The target is Translation elongation factor EF1B beta/delta subunit guanine nucleotide exchange domain-containing protein.

Target sequence, possibly a single domain: MFVLGKVLCVMKVFPEDESDLEGLLDRVKKVEGCNTAKIIEYVFGAKVIQASFVTEDGSGRDFETEVSAIQGVSNVQVEEVGLIS

Starting nanobody, numbered sequentially along the chain: EVQLLESGGGEVQPGGSLRLSCAASGFAVSDRPMSWYRQAPGKQREWVSTILFPGSIYYAESVKGRFTISRDNAKNTLYLQMSSLRAEDTAVYYCATVEETRLRSGSNDIQVYWGQGTLVTVKP

Predicted structure:
Amino acid sequence: MFVLGKVLCVMKVFPEDESDLEGLLDRVKKVEGCNTAKIIEYVFGAKVIQASFVTEDGSGRDFETEVSAIQGVSNVQVEEVGLIS
Amino acid sequence: EVQLLESGGGEVQPGGSLRLSCAASGFAVSDRPMSWYRQAPGKQREWVSTILFPGSIYYAESVKGRFTISRDNAKNTLYLQMSSLRAEDTAVYYCATVEETRLRSGSNDIQVYWGQGTLVTVKP
């Protein structure tokens, strides 16, 4: 039996250019499995996106790679990966 | 020990250019957020620019298109290239970094480190 739980992936998404931050937010929200995404204050006046994604365990999804490929992403920092159900 | 030493300040004519340097020791400039701030006489210190990662760069509106932040990891040095300088850019410029420490409570303690500053004067 291959019943799997759900996996939550939480990350910070660092933009290439802050002037396109709202556009980047919209693109991040369009990733299938996106649970939350919002612009947050980080340090030294920098604004970044904090996002979370949910998928079935064993799905083969690699959100870090998928999000890193989005136009306007400079870097991704995964903060947490874990089972939630 | 974290230390930051700014240099490259001086006098310049309006419309001129200047490059500031911030030599870092005690950490790698590639490993932490780095920022430039400035303080004009009689005013509070104000944010100028921040670099988080090579392609994640932020500027105050007052300097966008005129200033460029960058770093050289081999020299462990942060730069601020300033162009189209104006009288209101006259200030002592400080570089800064943070050190984050994960607390047992789950929150982070943030310690900010400042350099001594370098004076930029744009002539009237």

All structures and effects on binding here are computed rather than measured, with each outcome reflecting how a prediction model rates the interface.

## Positions 58 and 59

The binder's Tyr58, in CDR2, rests against the target's Glu18 and Ala46 and hydrogen-bonds to its Lys47 backbone, while neighboring Tyr59 makes no lasting contact. What follows from p.Tyr58Ser with p.Tyr59Thr?

Predicted affinity is essentially unchanged, so the starting design remains the baseline. Neither new residue keeps hold of the target, but the binder's Glu100 and Arg102 form salt bridges with target Lys12 and Glu80. These may offset the loss, although Glu100 also approaches the target's like-charged Glu79.

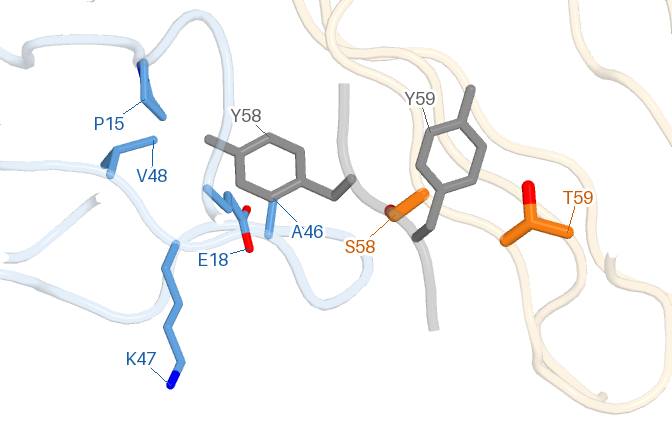
The swaps p.Tyr58Ser and p.Tyr59Thr, with old side chains gray, new ones orange and target residues, including Glu18, Ala46 and Lys47, blue. In every panel, a dashed line is a polar contact in that particular model; the text counts only contacts that most of the models share.

## Position 96

Ala96 in the binder's CDR3 touches the target's Phe44. How does the longer side chain of p.Ala96Met fare?

The mutant ranks worse. The model cannot place it reliably, so crowding around Phe44 is only a possible cause.

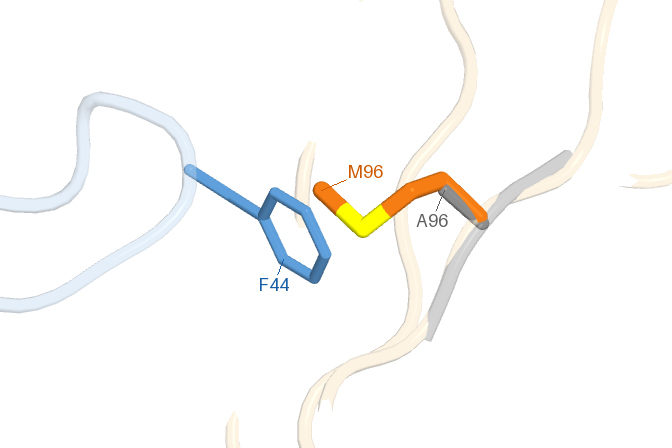
The swap p.Ala96Met beside target Phe44, overlaid on the baseline pose.

## Position 33

Pro33 in CDR1 lies against the target's Val43 and Phe44. What does p.Pro33Trp do?

Predicted affinity decreases sharply. No dependable binding geometry emerges, perhaps because a bulky indole cannot fit where the compact proline ring sits.

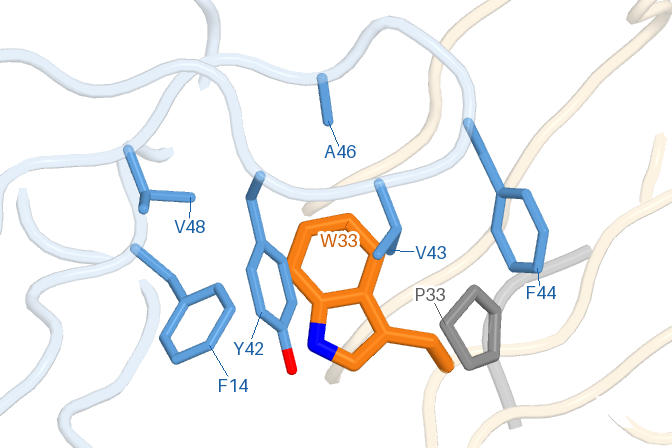
The swap p.Pro33Trp near target Tyr42, Val43 and Phe44.

## Position 50

Thr50 in CDR2 contacts the target's Phe44 and hydrogen-bonds to its backbone. What happens with p.Thr50Glu?

The swap is expected to reduce affinity. Its contacts are uncertain, but a charged glutamate probably makes a poor neighbor for a nonpolar ring.

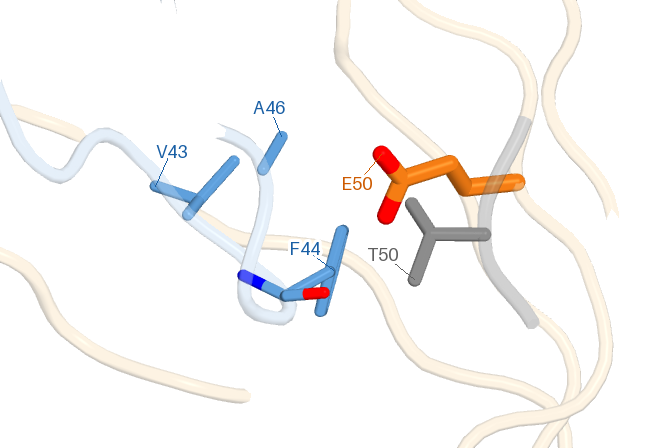
The swap p.Thr50Glu with target Val43, Phe44 and Ala46.

## Position 35

Ser35 in CDR1 also borders the target's Phe44. Does p.Ser35Asn, which keeps the position polar, matter?

The mutant is far inferior by the score. Its placement is unresolved, though the result suggests little room for even a modestly larger side chain.

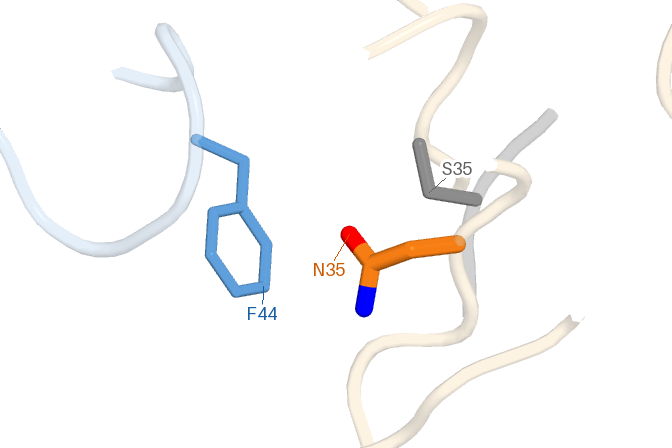
The swap p.Ser35Asn next to target Phe44.

## Positions 53 and 59

In CDR2, Phe53 leans on the target's Phe14 and Asn75, whereas Tyr59 has no regular partner. Where do p.Phe53Val and p.Tyr59Phe leave the design?

It ranks worse than the baseline. With no trustworthy model of the complex, neither swap can be singled out.

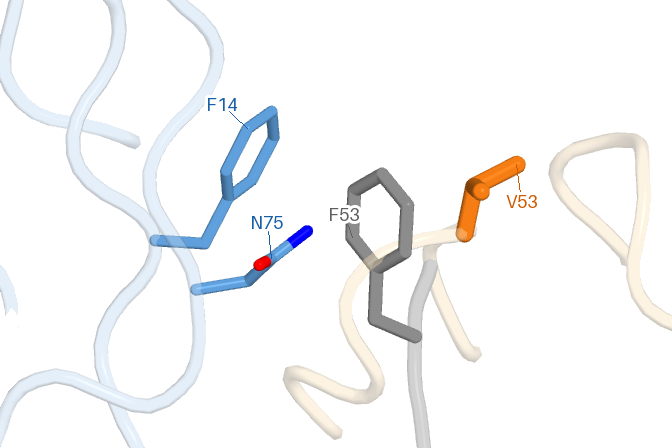
The swap p.Phe53Val near target Phe14 and Asn75, overlaid on the baseline pose.

## Positions 33 and 96

The binder's Pro33 and Ala96 both meet the target's Phe44, and Pro33 also reaches its Val43. What comes of combining p.Pro33Glu and p.Ala96Ile?

Predicted affinity decreases. The binding arrangement is unclear, and either added charge or added bulk near Phe44 could be responsible.

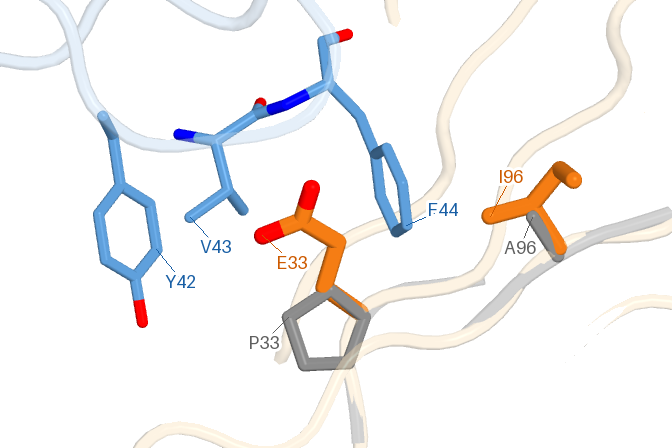
The swaps p.Pro33Glu and p.Ala96Ile by target Val43 and Phe44, overlaid on the baseline pose.

## Positions 33 and 58

The binder's Pro33 contacts target Val43 and Phe44, and its Tyr58 contacts target Glu18, Ala46 and Lys47. What if p.Pro33Glu comes with p.Tyr58His?

This mutant ranks far worse and cannot be positioned with confidence. Every mutant lacking Pro33 has fallen behind, which suggests that the proline matters, though histidine may contribute here.

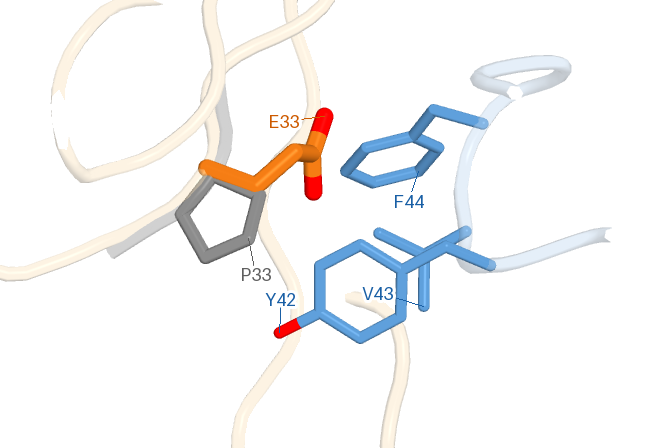
The swap p.Pro33Glu near target Tyr42, Val43 and Phe44, overlaid on the baseline pose.

## Position 97

Thr97 in CDR3 only grazes the target's Phe44. What should we expect of p.Thr97Arg?

It is expected to reduce affinity greatly. No reliable contacts explain this, but a long, charged side chain might disturb the binder's Ala96 and Val98, which both touch Phe44.

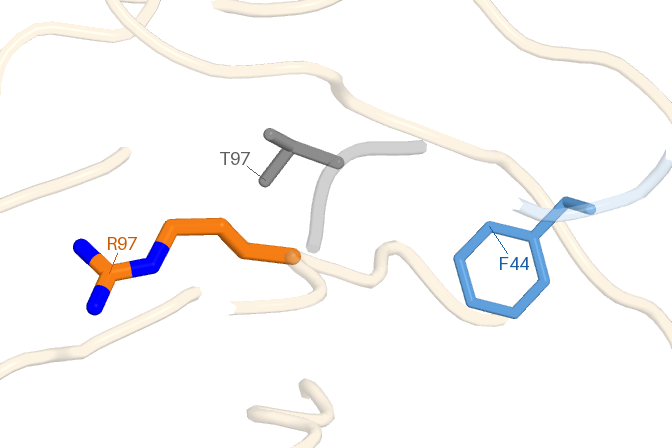
The swap p.Thr97Arg with target Phe44.

## Positions 53 and 100

The binder's Phe53 sits against target Phe14 and Asn75, while its Glu100 brushes target Tyr42. How do p.Phe53Trp and p.Glu100Val perform together?

The pair is inferior by the score, and the starting design is still the baseline. The modelled complex is too uncertain to show why.

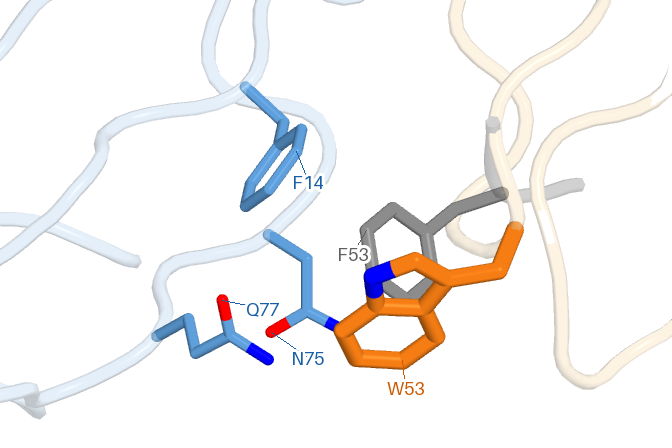
The swap p.Phe53Trp among target Phe14, Asn75 and Gln77.

## Positions 55 and 58

In CDR2, the Gly55 backbone hydrogen-bonds to target Ser74, and Tyr58 engages target Glu18, Ala46 and Lys47. What is the effect of p.Gly55Ser with p.Tyr58Phe?

Predicted affinity increases, and both swaps enter the baseline. Ser55 hydrogen-bonds to Ser74, while Phe58 gives up the bond to Lys47 and nestles against target Pro15, Glu18, Ala46 and Lys47. The framework's Trp47 also gains contact with target Gly45. The ring at 58 may settle better without its hydroxyl, but the two swaps cannot be separated.

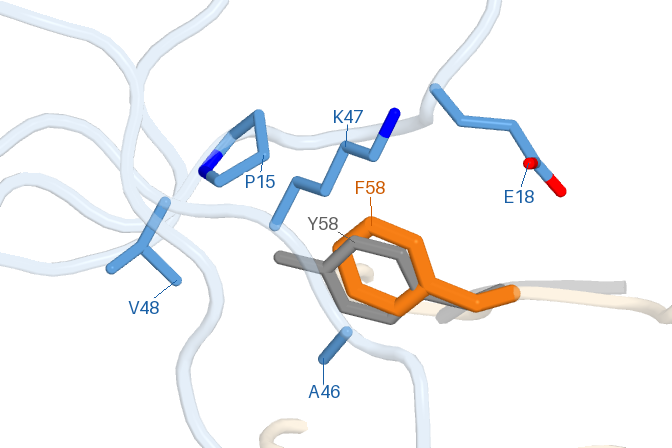
The swap p.Tyr58Phe with target Pro15, Glu18, Ala46 and Lys47.

## Position 52

Leu52 in CDR2 touches the target's Phe14, Tyr42 and Ala46. Does moving its branch point through p.Leu52Ile make a difference?

The mutant ranks better and becomes the baseline. Ile52 keeps Phe14 and Tyr42 but leaves Ala46, and the binder's Glu100 now rests on Tyr42. Since the two side chains are equal in size, shape is the likely explanation.

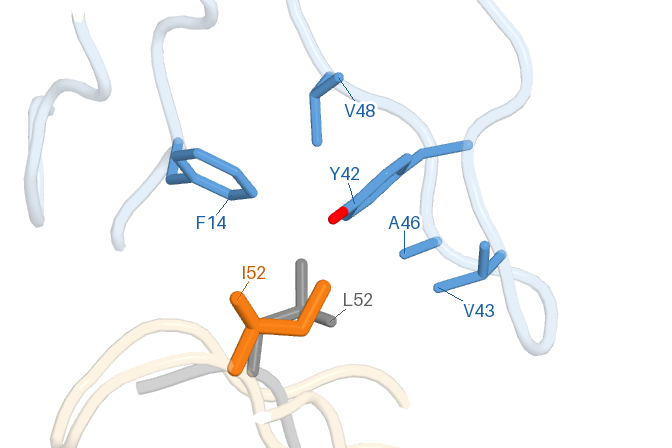
The swap p.Leu52Ile beside target Phe14, Tyr42 and Ala46.

## Positions 56 and 58

The binder's Ser56 hydrogen-bonds to the backbone of target Pro15, and its Phe58 covers the patch around target Pro15 and Ala46. What results from p.Ser56Thr with p.Phe58Tyr?

Predicted affinity decreases steeply. Thr56 retains the bond, and Tyr58 hydrogen-bonds to target Glu18 but leaves Pro15 and Lys47. CDR3 gains contacts, yet the binder's Trp47 loses target Gly45, and its Tyr59 loses a backbone bond to Glu18. The restored hydroxyl may shift the loop, though threonine could share the blame.

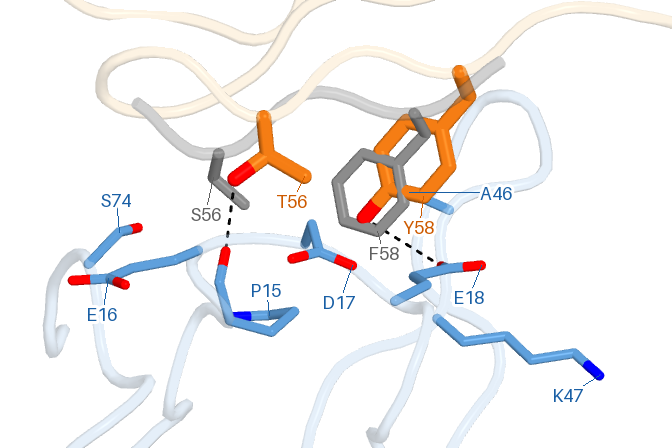
The swaps p.Phe58Tyr and p.Ser56Thr near target Pro15, Glu18 and Ala46.

## Positions 53 and 98

The binder's Phe53 meets target Phe14 and Asn75, and its Val98 meets target Phe44. How does p.Phe53Trp with p.Val98Ala compare?

It ranks about level, so the baseline stands. Trp53 hardly reaches Asn75, and Ala98 still touches Phe44. The binder's Pro54 picks up Asn75 and its Ser55 adds a backbone bond to target Ser74, possibly compensating for the lost packing.

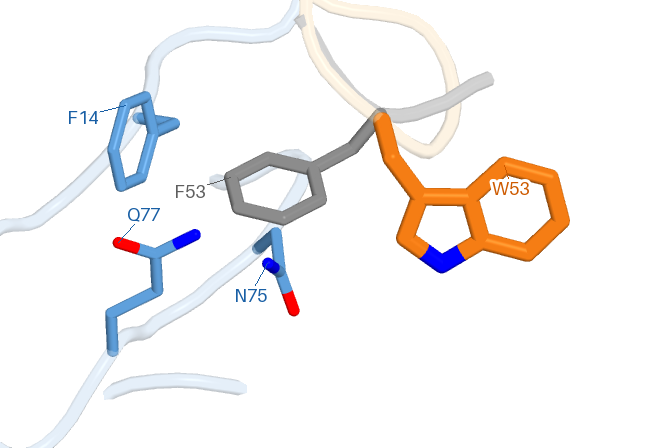
The swap p.Phe53Trp with target Phe14, Asn75 and Gln77.

## Positions 58 and 59 again

In CDR2, Phe58 lies over target Pro15, Glu18, Ala46 and Lys47, and the Tyr59 backbone bonds to Glu18. What do p.Phe58Thr and p.Tyr59Val bring?

Together they are expected to reduce affinity. Thr58 reaches only Glu18, Val59 loses the bond, and the binder's Trp47 no longer packs against target Phe44 and Gly45. New CDR3 salt bridges to target Lys12 and Glu80 apparently cannot make up the difference.

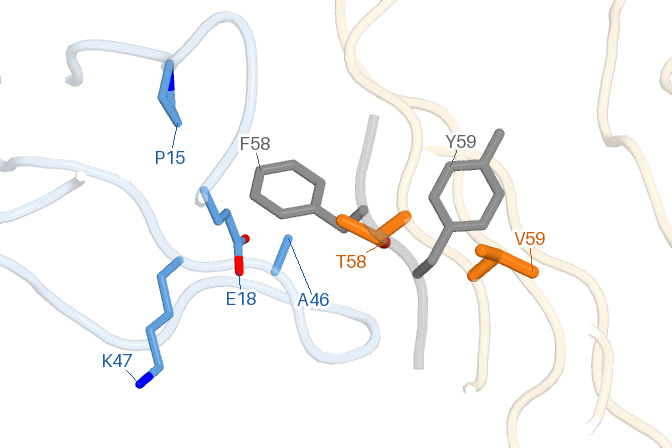
The swaps p.Phe58Thr and p.Tyr59Val by target Pro15, Glu18, Ala46 and Lys47.

## Positions 53 and 59 again

The binder's Phe53 still contacts target Phe14 and Asn75, and its Tyr59 backbone bonds to target Glu18. What about p.Phe53Ser with p.Tyr59Lys?

The mutant is superior by the score, and both swaps carry forward. Ser53 merely skims Asn75, and Lys59 preserves the backbone bond, so contacts do not explain the gain. Lysine's charge might suit the acidic Glu18, although no salt bridge appears.

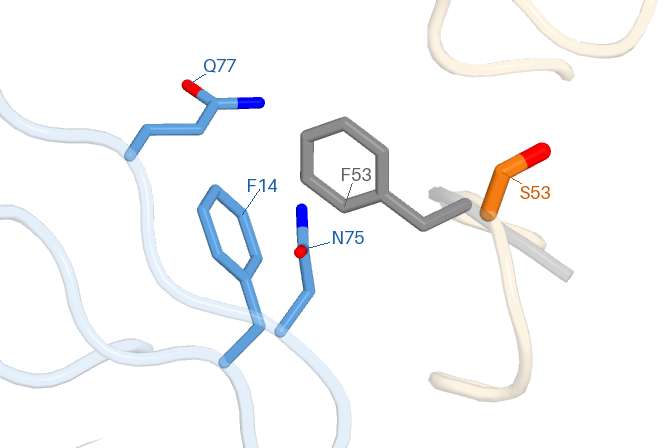
The swap p.Phe53Ser near target Phe14, Asn75 and Gln77.

## Positions 52 and 108

The binder's Ile52 rests on target Phe14 and Tyr42, while Asn108 in CDR3 has no consistent contact. How do p.Ile52Leu and p.Asn108Tyr turn out?

The mutant ranks worse. Leu52 regains target Ala46, and Tyr108 scarcely touches target Glu79. The binder's Phe58 adds contact with target Lys47, and its Lys64 forms a salt bridge with target Glu18. These gains do not explain the decline, which fits the earlier preference for isoleucine but may also involve Tyr108.

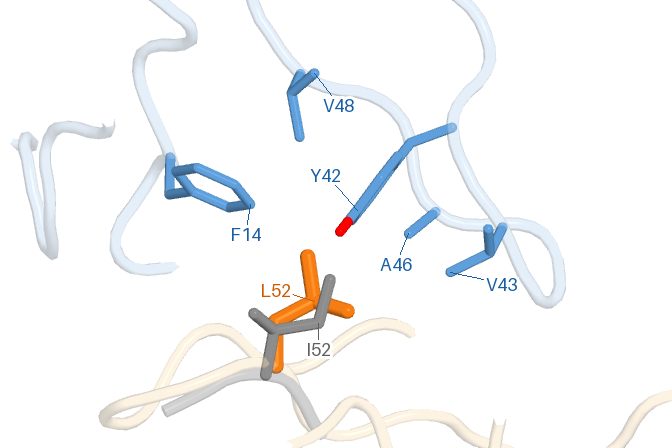
The swap p.Ile52Leu beside target Phe14, Tyr42 and Ala46.

## What the predictions favor

The best design carries p.Leu52Ile, p.Phe53Ser, p.Gly55Ser, p.Tyr58Phe and p.Tyr59Lys. It ranks far better than the start, and its interface is predicted with moderate confidence.

Its sequence: EVQLLESGGGEVQPGGSLRLSCAASGFAVSDRPMSWYRQAPGKQREWVSTIISPSSIFKAESVKGRFTISRDNAKNTLYLQMSSLRAEDTAVYYCATVEETRLRSGSNDIQVYWGQGTLVTVKP

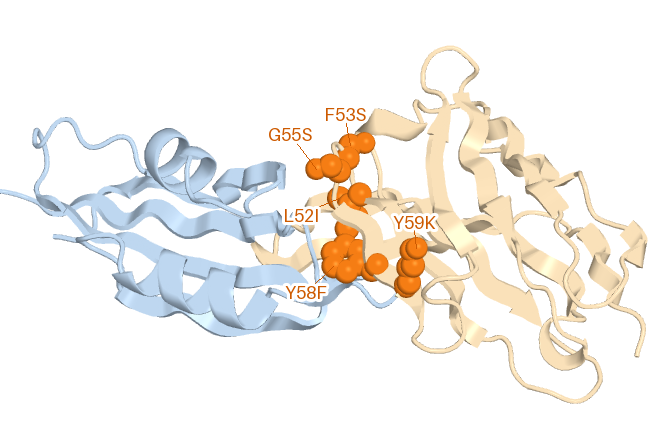
The whole final complex, with the target pale blue, the binder pale orange and side chains that differ from the start as orange spheres.

The predictions favor a snug pocket for the target's Phe44, built from the binder's Pro33, Ser35, Tyr37, Trp47, Thr50, Ala96, Val98 and Val112. Positions 33, 35, 50 and 96, along with adjacent 97, do best with their original small, uncharged side chains.

In CDR2, they favor isoleucine at 52 against target Phe14 and Tyr42, serines at 55 and 56 for hydrogen bonds to target Ser74 and Pro15, and phenylalanine at 58 over target Pro15, Glu18 and Ala46. Position 59 holds Glu18 through its backbone and accepts lysine, alongside which 53 needs no aromatic ring. Of these CDR2 preferences, only isoleucine rests on an isolated swap.

The predictions argue against adding bulk or charge around Phe44, and against trading the packing of the binder's Phe58 and Trp47 for salt bridges elsewhere.